The target was peptidase S14 from Alphaproteobacteria.

Target sequence: MAQKNQPDQDTRNEVLTSPQLRLVGAVDEAMYAEFRNQLAAAPTDGPLTIAITTLGGNPEIARAMAADIRLISETGRTLYFLGKAAVYSAGATFMAGFPIKHRFMTEGASLLLHERQITRTINLSGPLRSCTAQLKAALNEIEHSITIEEEGFREIVDGSDVAFEELRDKAPDNWYITCDEAAERKLIAGVI

Starting minibinder sequence: MSAGEVFAELLRRLLAILEAFVRADPDGTVTMTIPFRSDDDPSYEVRARYPSGDDVRSFTLSR

The predicted pose of the binder on its target:
């Protein structure tokens, strides 16, 4: 007998309103440990809702958490994202690990999509060839970082009415998106 | 331009300067300290010291 991969609407609403995982705070190693602890304590089959409230944090931790979401989802398990109050910065990176049809936000919640700020001092002293090599290494590092940031932006908006170019143009000015606008632009599936 | 792209452009300009210095004197040295903030459109002054003398260049980066 085939098992449904998608809950019906009444079951989905019940799962969304009773999150099995609840994450609050900065996206960091502590949140990642808590995510894994709550996941280990959650039911081992059936749909899960991961609720999160975050003002941001480490984008690499967010990418690791999103990768876990994708790995679990590839087993056929349904995972829902529920953004509560704030899904800022790295929080949106985590949200991108869920397909749009599984992304939800509570009434009054908002997203923030922004680029990372860079504050650096370049200190070089010594032979020209050594300093040139140091600059080349720094350029390689930042070019990789640019690629990662752009991939994250594309994953947030892929399948939505928001073009990557619009996100890139608005991110430098801190783009706050209400849950209603996010639903209208198809960045999320709905507001509850 | 993103903050990363502005910083990359700064690094490319510095590389071009150092490559010119290497062509002039490959045994030369350089000393530079360049603060960068991506939330600002500052003018930069770069001072390089090499055996044939000092060079100072000024430029701006835009977002």
């Amino acid at each position: 007998m085939a098992q449904k991969n998608q809950p019906d609407q009444d079951t989905r609403n019940e799962v969304l309103t009773s999150p099995q995982l609840r994450l609050v705070g900065a996206v960091d190693e502590a949140m990642y440990a808590e995510f894994r602890n709550q996941l280990a304590a959650a039911p081992t089959d059936g749909p899960l809702t991961i609720a999160i409230t975050t003002l941001g944090g480490n984008p690499e931790i967010a990418r690791a958490m999103a990768a876990d979401i994708r790995l679990i989802s590839e087993t056929g398990r349904t995972l829902y994202f529920l953004g509560k109050a704030a899904v800022y910065s790295a929080g949106a990176t985590f949200m991108a690990g869920f397909p749009i049809k599984h992304r939800f936000m509570t009434e009054g919640a908002s997203l923030l999509l922004h680029e990372r700020q860079i504050t650096r001092t370049i200190n070089l002293s010594g032979p020209l060839r050594s300093c040139t090599a140091q600059l080349k290494a720094a350029l390689n590092e930042i070019e990789h970082s640019i690629t990662i940031e752009e991939e994250g932006f594309r994953e947030i908006v892929d399948g939505s009415d928001v073009a990557f170019e619009e996100l890139r143009d608005k991110a430098p000015d801190n783009w706050y998106i209400t849950c209603d606008e996010a639903a209208e632009r198809k960045l999320i599936a709905g507001v509850i | 331009m993103s903050a990363g792209e502005v910083f990359a452009e700064l690094l490319r300009r510095l590389l071009a300067i150092l490559e010119a210095f290497v062509r002039a004197d490959p045994d030369g040295t350089v000393t530079m300290t360049i603060p960068f903030r991506s939330d600002d459109d500052p003018s930069y002054e770069v001072r390089a010291r090499y055996p044939s003398g000092d060079d100072v260049r000024s430029f701006t980066l835009s977002r």

All structures and binding outcomes described here were computed, not measured.

The first mutant combined A to E at position 8 with S to R at position 38, and its predicted affinity fell far below that of the starting design, the initial incumbent. In the binder's helix, E8 lay against the target's I142 and I146, which alanine had only grazed, but brought a negative charge near the target's E143. In a binder loop, R38 lost the hydrogen bonds and side-chain contact that serine had made with the target's I118. Either change could have caused the loss.

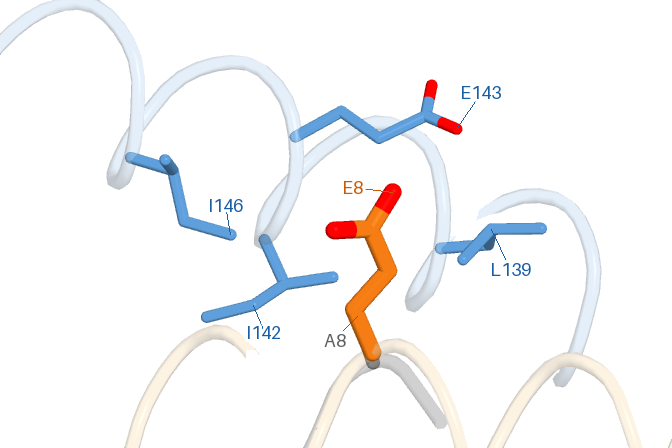
A to E at position 8, with the old side chain in gray, the new one in orange and target residues L139, I142, E143 and I146 in blue. In every panel, a dashed line is a polar contact in that particular model; the description keeps to bonds found in a majority of the models.

With L to F at position 18, the target was predicted to be engaged about as well as by the incumbent. Leucine at this helix position contacted the target's C131 and L135, and phenylalanine also reached L124 and L128. This hydrophobic patch apparently had room for a ring, but the wider contact brought no clear benefit, and leucine stayed.

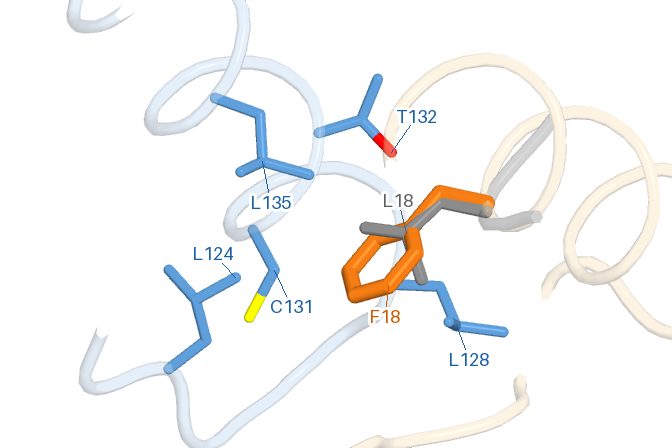
L to F at position 18, with target residues L124, L128, C131, T132 and L135.

When the binder acquired L to V at position 11, the modelled complex was about as stable as before. Leucine had rested on the target's A138 and L139, whereas valine met L135, L139 and I142. One set of nonpolar contacts seemed to substitute for another, and the edit was not kept.

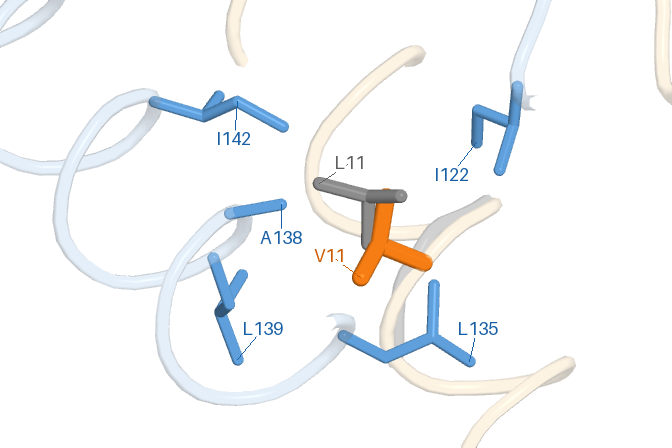
L to V at position 11, with target residues I122, L135, A138, L139 and I142.

Adding R to F at position 37 made predicted binding far weaker. The arginine, in the binder's first strand, had only brushed the target's I118 and T119, and phenylalanine made no lasting contact. Elsewhere some contacts formed and others vanished, including that of binder A3 with target I118. The arginine's own slight contacts did not explain so large a loss.

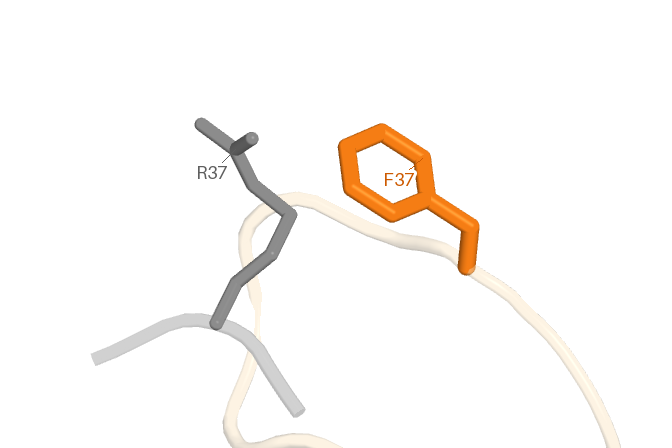
R to F at position 37, with the old binder overlaid on the new pose and no target residue near enough to draw.

The mutant carrying I to Q at position 34 was predicted to bind much worse. I34 had formed a backbone hydrogen bond with the target's I122, part of the pairing between the binder's first strand and a target strand. Glutamine lost that bond and found no replacement. Since its backbone could form the same bond in principle, the polar side chain probably disturbed the hydrophobic packing that held the strand in place.

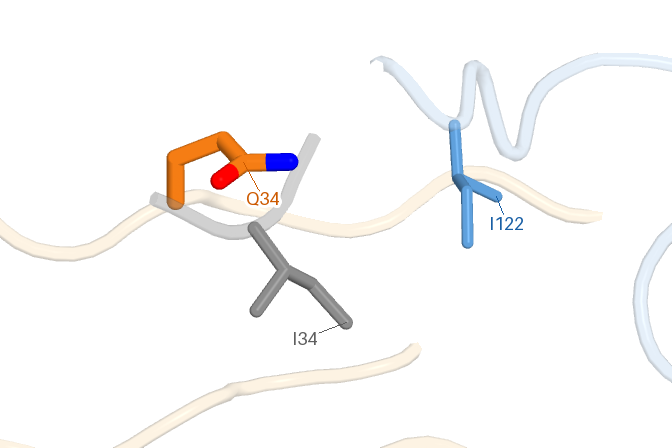
I to Q at position 34, with the old binder overlaid on the new pose and target residue I122.

The next mutant paired M to F at position 32 with R to Y at position 37, and its computed affinity was lower than the incumbent's. F32 preserved methionine's backbone bond and side-chain contact with the target's L124. Y37 did not engage the target, and binder A3 and S38 lost their hydrogen bonds to target E115 and I118, respectively. The earlier result with phenylalanine cast suspicion on a ring at position 37, although F32 could not be cleared.

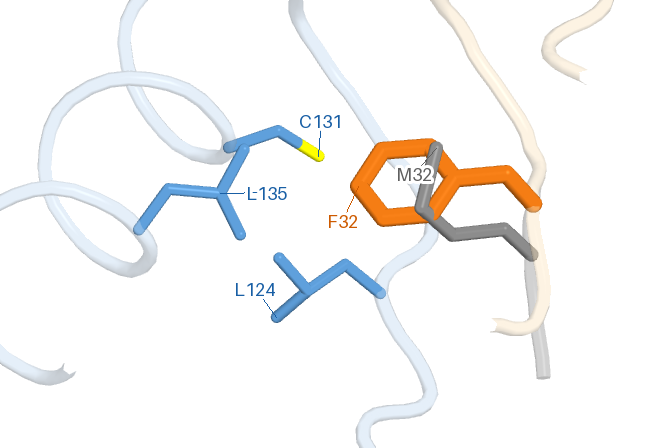
M to F at position 32, with target residues L124, C131 and L135.

With L to I at position 15 and V to E at position 22, the binder was predicted to engage the target better, and this mutant became the incumbent. I15 kept leucine's contacts with the target's L135 and K136 and exchanged T132 for the more hydrophobic L139. E22 retained valine's contact with the target's L128 and added a salt bridge to R129. Binder L18 also reached target L128, and binder E19 paired with target K136, though that pair had appeared in weaker mutants too. Better nonpolar fit and complementary charge were both plausible causes, and neither edit was tested alone.

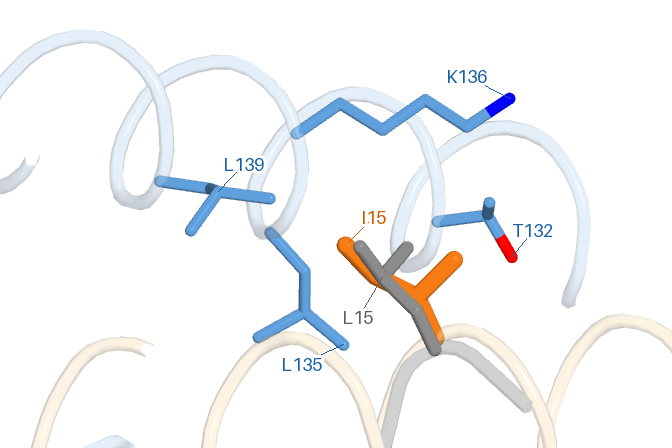
L to I at position 15, with target residues T132, L135, K136 and L139.

Once the binder acquired F to A at position 21, the modelled complex was more stable, and the edit was carried forward into a new incumbent. Alanine still touched the target's L128, as phenylalanine had. Binder I34 gained side-chain contact with target I122, while binder L14 lost contact with target L135. Removing the bulky ring may have let the helix and strand settle more favorably against the target.

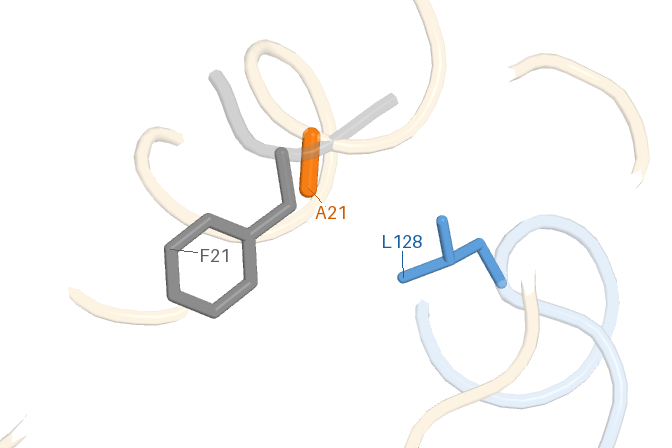
F to A at position 21, with target residue L128.

Adding P to R at position 35 and V to I at position 56 made no real difference to predicted binding. Like proline, R35 only skimmed the target's R120 and T121, and position 56, in the binder's third strand, stayed clear of the target. Binder S38 lost its side-chain contact with target I118 at no evident overall cost. Neither edit was retained.

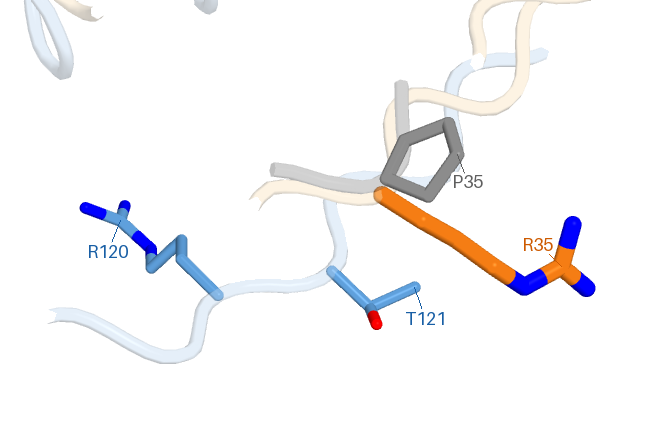
P to R at position 35, with target residues R120 and T121.

A binder with Y to L at position 50 and D to E at position 55 was expected to bind much like the incumbent, which remained in place. Leucine gave up tyrosine's marginal contact with the target's L128, which binder P51 now touched, and neither acidic residue at position 55 reached the target. The hydrogen bond from binder T31 to target S125 also disappeared, suggesting that it was dispensable.

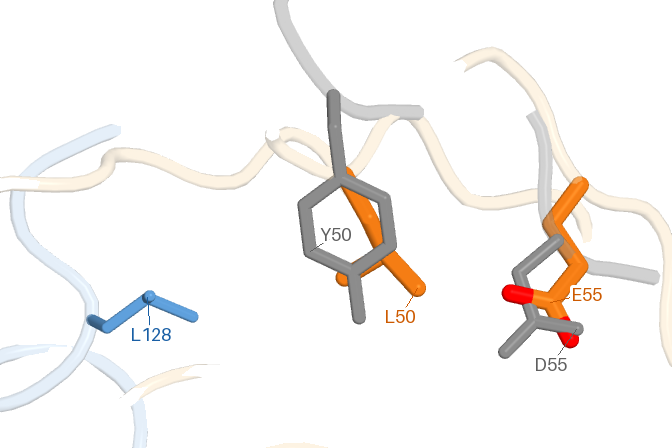
Y to L at position 50 and D to E at position 55, with target residue L128.

Another mutant joined E to H at position 22 with T to K at position 29, and its predicted affinity was essentially unchanged. Histidine lay against the target's L128 and R129, as glutamate did in the incumbent, where the earlier salt bridge was no longer evident. K29 kept threonine's contact with target G126 but not with P127. A negative charge at position 22 therefore seemed inessential. The edits were set aside.

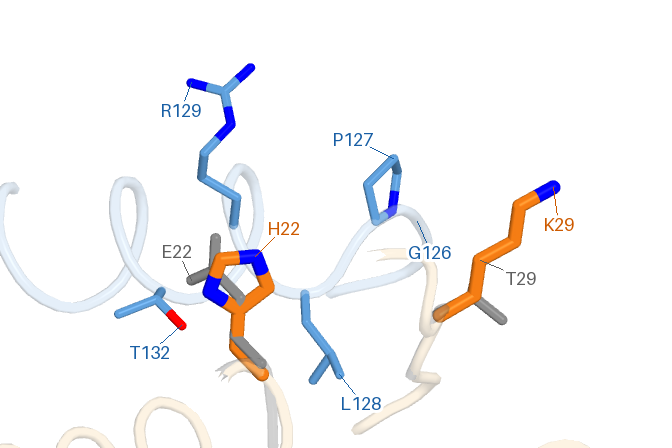
E to H at position 22 and T to K at position 29, with target residues G126, P127, L128, R129 and T132.

With D to E at position 54, the target was held about equally well in the prediction. This edit in the binder's third strand preserved the charge, and neither side chain engaged the target. Aspartate stayed.

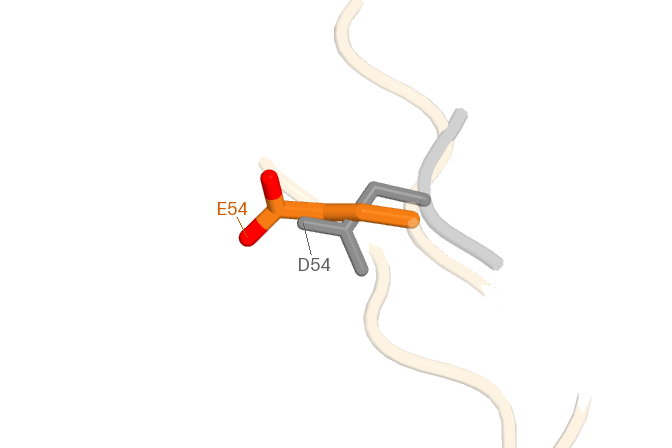
D to E at position 54, with no target residue near enough to draw.

When the binder took on E to Q at position 5 and L to F at position 11, the computed complex was less stable. In the incumbent, E5 lay against the target's I146 and formed a salt bridge with R168, despite the nearby negative charge of target E150. Glutamine lost the bridge and only grazed I146 and E150. F11 added the target's I122, L135 and I142 to leucine's contacts with A138 and L139. The missing charge pair, crowding by the ring, or both could have outweighed this broader contact.

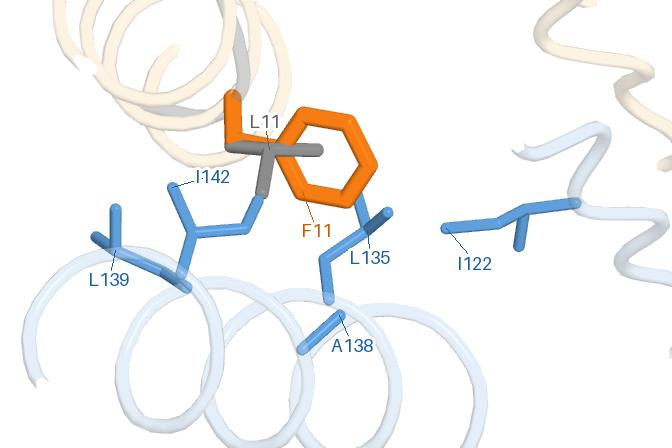
L to F at position 11, with target residues I122, L135, A138, L139 and I142.

Adding A to Y at position 21 and S to L at position 38 weakened predicted binding greatly. Tyrosine touched the target's L128, as alanine had, but restored bulk where its removal had helped. Serine had hydrogen-bonded to the target's Q117 and the backbone of I118, whereas leucine, with no hydroxyl, lost all these bonds and scarcely reached I118. Both edits may have contributed.

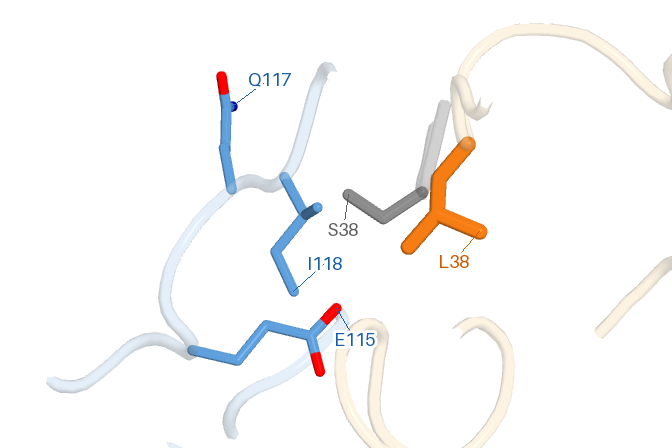
S to L at position 38, with target residues E115, Q117 and I118.

The mutant with V to A at position 30 and S to R at position 38 was predicted to bind far worse than the incumbent. A30 kept the backbone bond to the target's G126 but lost valine's hydrophobic contacts with L128 and C131. R38 traded serine's bonds to the target's Q117 and I118 for a salt bridge with E115 and a hydrogen bond to the backbone of P172. Binder F7 also parted from target I118 and R120. Every replacement of S38 had thus accompanied a large predicted loss, though always alongside another edit.

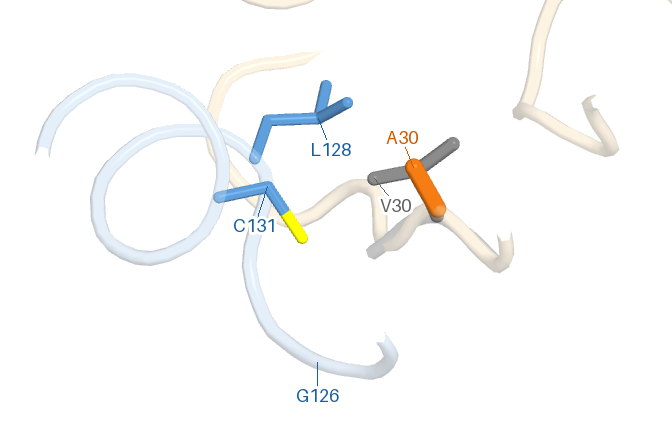
V to A at position 30, with target residues G126, L128 and C131.

The edit R to E at position 23 neither raised nor lowered the computed affinity appreciably, and it was not adopted. Neither residue at this helix position made lasting contact with the target, which probably explained why a charge reversal was tolerated.

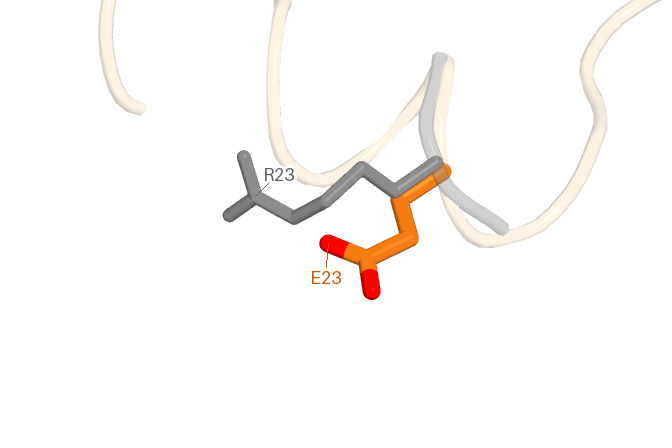
R to E at position 23, with no target residue near enough to draw.

With V to I at position 56, now on its own, the target was predicted to be engaged as well as by the incumbent. The extra carbon found no target surface to cover, and valine stayed.

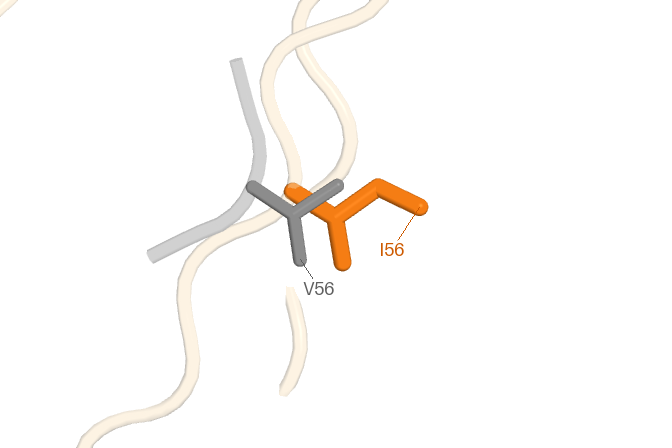
V to I at position 56, with no target residue near enough to draw.

When the binder acquired T to S at position 60, the modelled complex remained about as stable. Both residues sat in the third strand, out of contact with the target, and the incumbent stood.

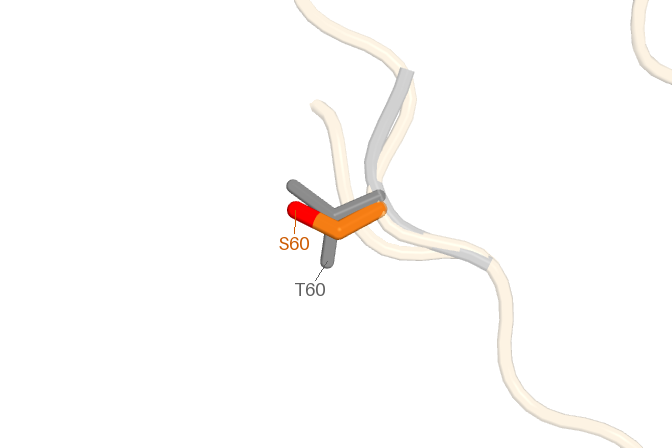
T to S at position 60, with no target residue near enough to draw.

The best design overall therefore carried L to I at position 15, F to A at position 21 and V to E at position 22. It was predicted to bind far better than the starting design, and its interface was modelled with confidence.

Final sequence: MSAGEVFAELLRRLIAILEAAERADPDGTVTMTIPFRSDDDPSYEVRARYPSGDDVRSFTLSR

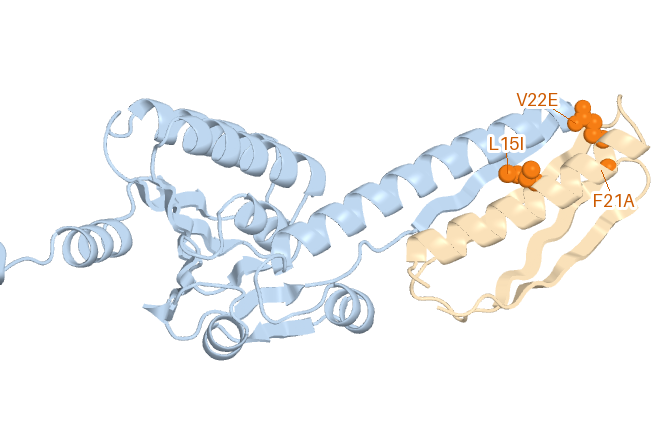
The final complex, with the target in pale blue, the binder in pale orange and the side chains that differ from the start as orange spheres.

Taken together, the predictions favored a binder that paired a strand with the target's backbone and laid a helix along the adjoining hydrophobic surface. Binder V30, M32, I34 and F36 bonded to the backbone of target G126, L124, I122 and R120, respectively, and carried nonpolar side chains, with the clearest evidence for that preference at position 34. Just beyond them, the models favored keeping arginine at position 37 and a small, hydrogen-bonding serine at position 38, beside target Q117 and I118.

In the binder's helix, hydrophobic residues at positions 7, 11, 15 and 18 covered a target surface that included L128, L135, L139 and I142, while position 21 did better with alanine than with phenylalanine. Binder E5, R12, E19 and R63 met opposite charges at target R168, E143, K136 and E115, although none of these pairs was tested in isolation. The predictions argued against a polar residue at position 34, rings at positions 21 and 37 and, less certainly, large side chains at position 38, an acid at position 8, or the loss of V30 or E5. Larger side chains at positions 11 and 18, and edits away from the interface, offered no predicted gain.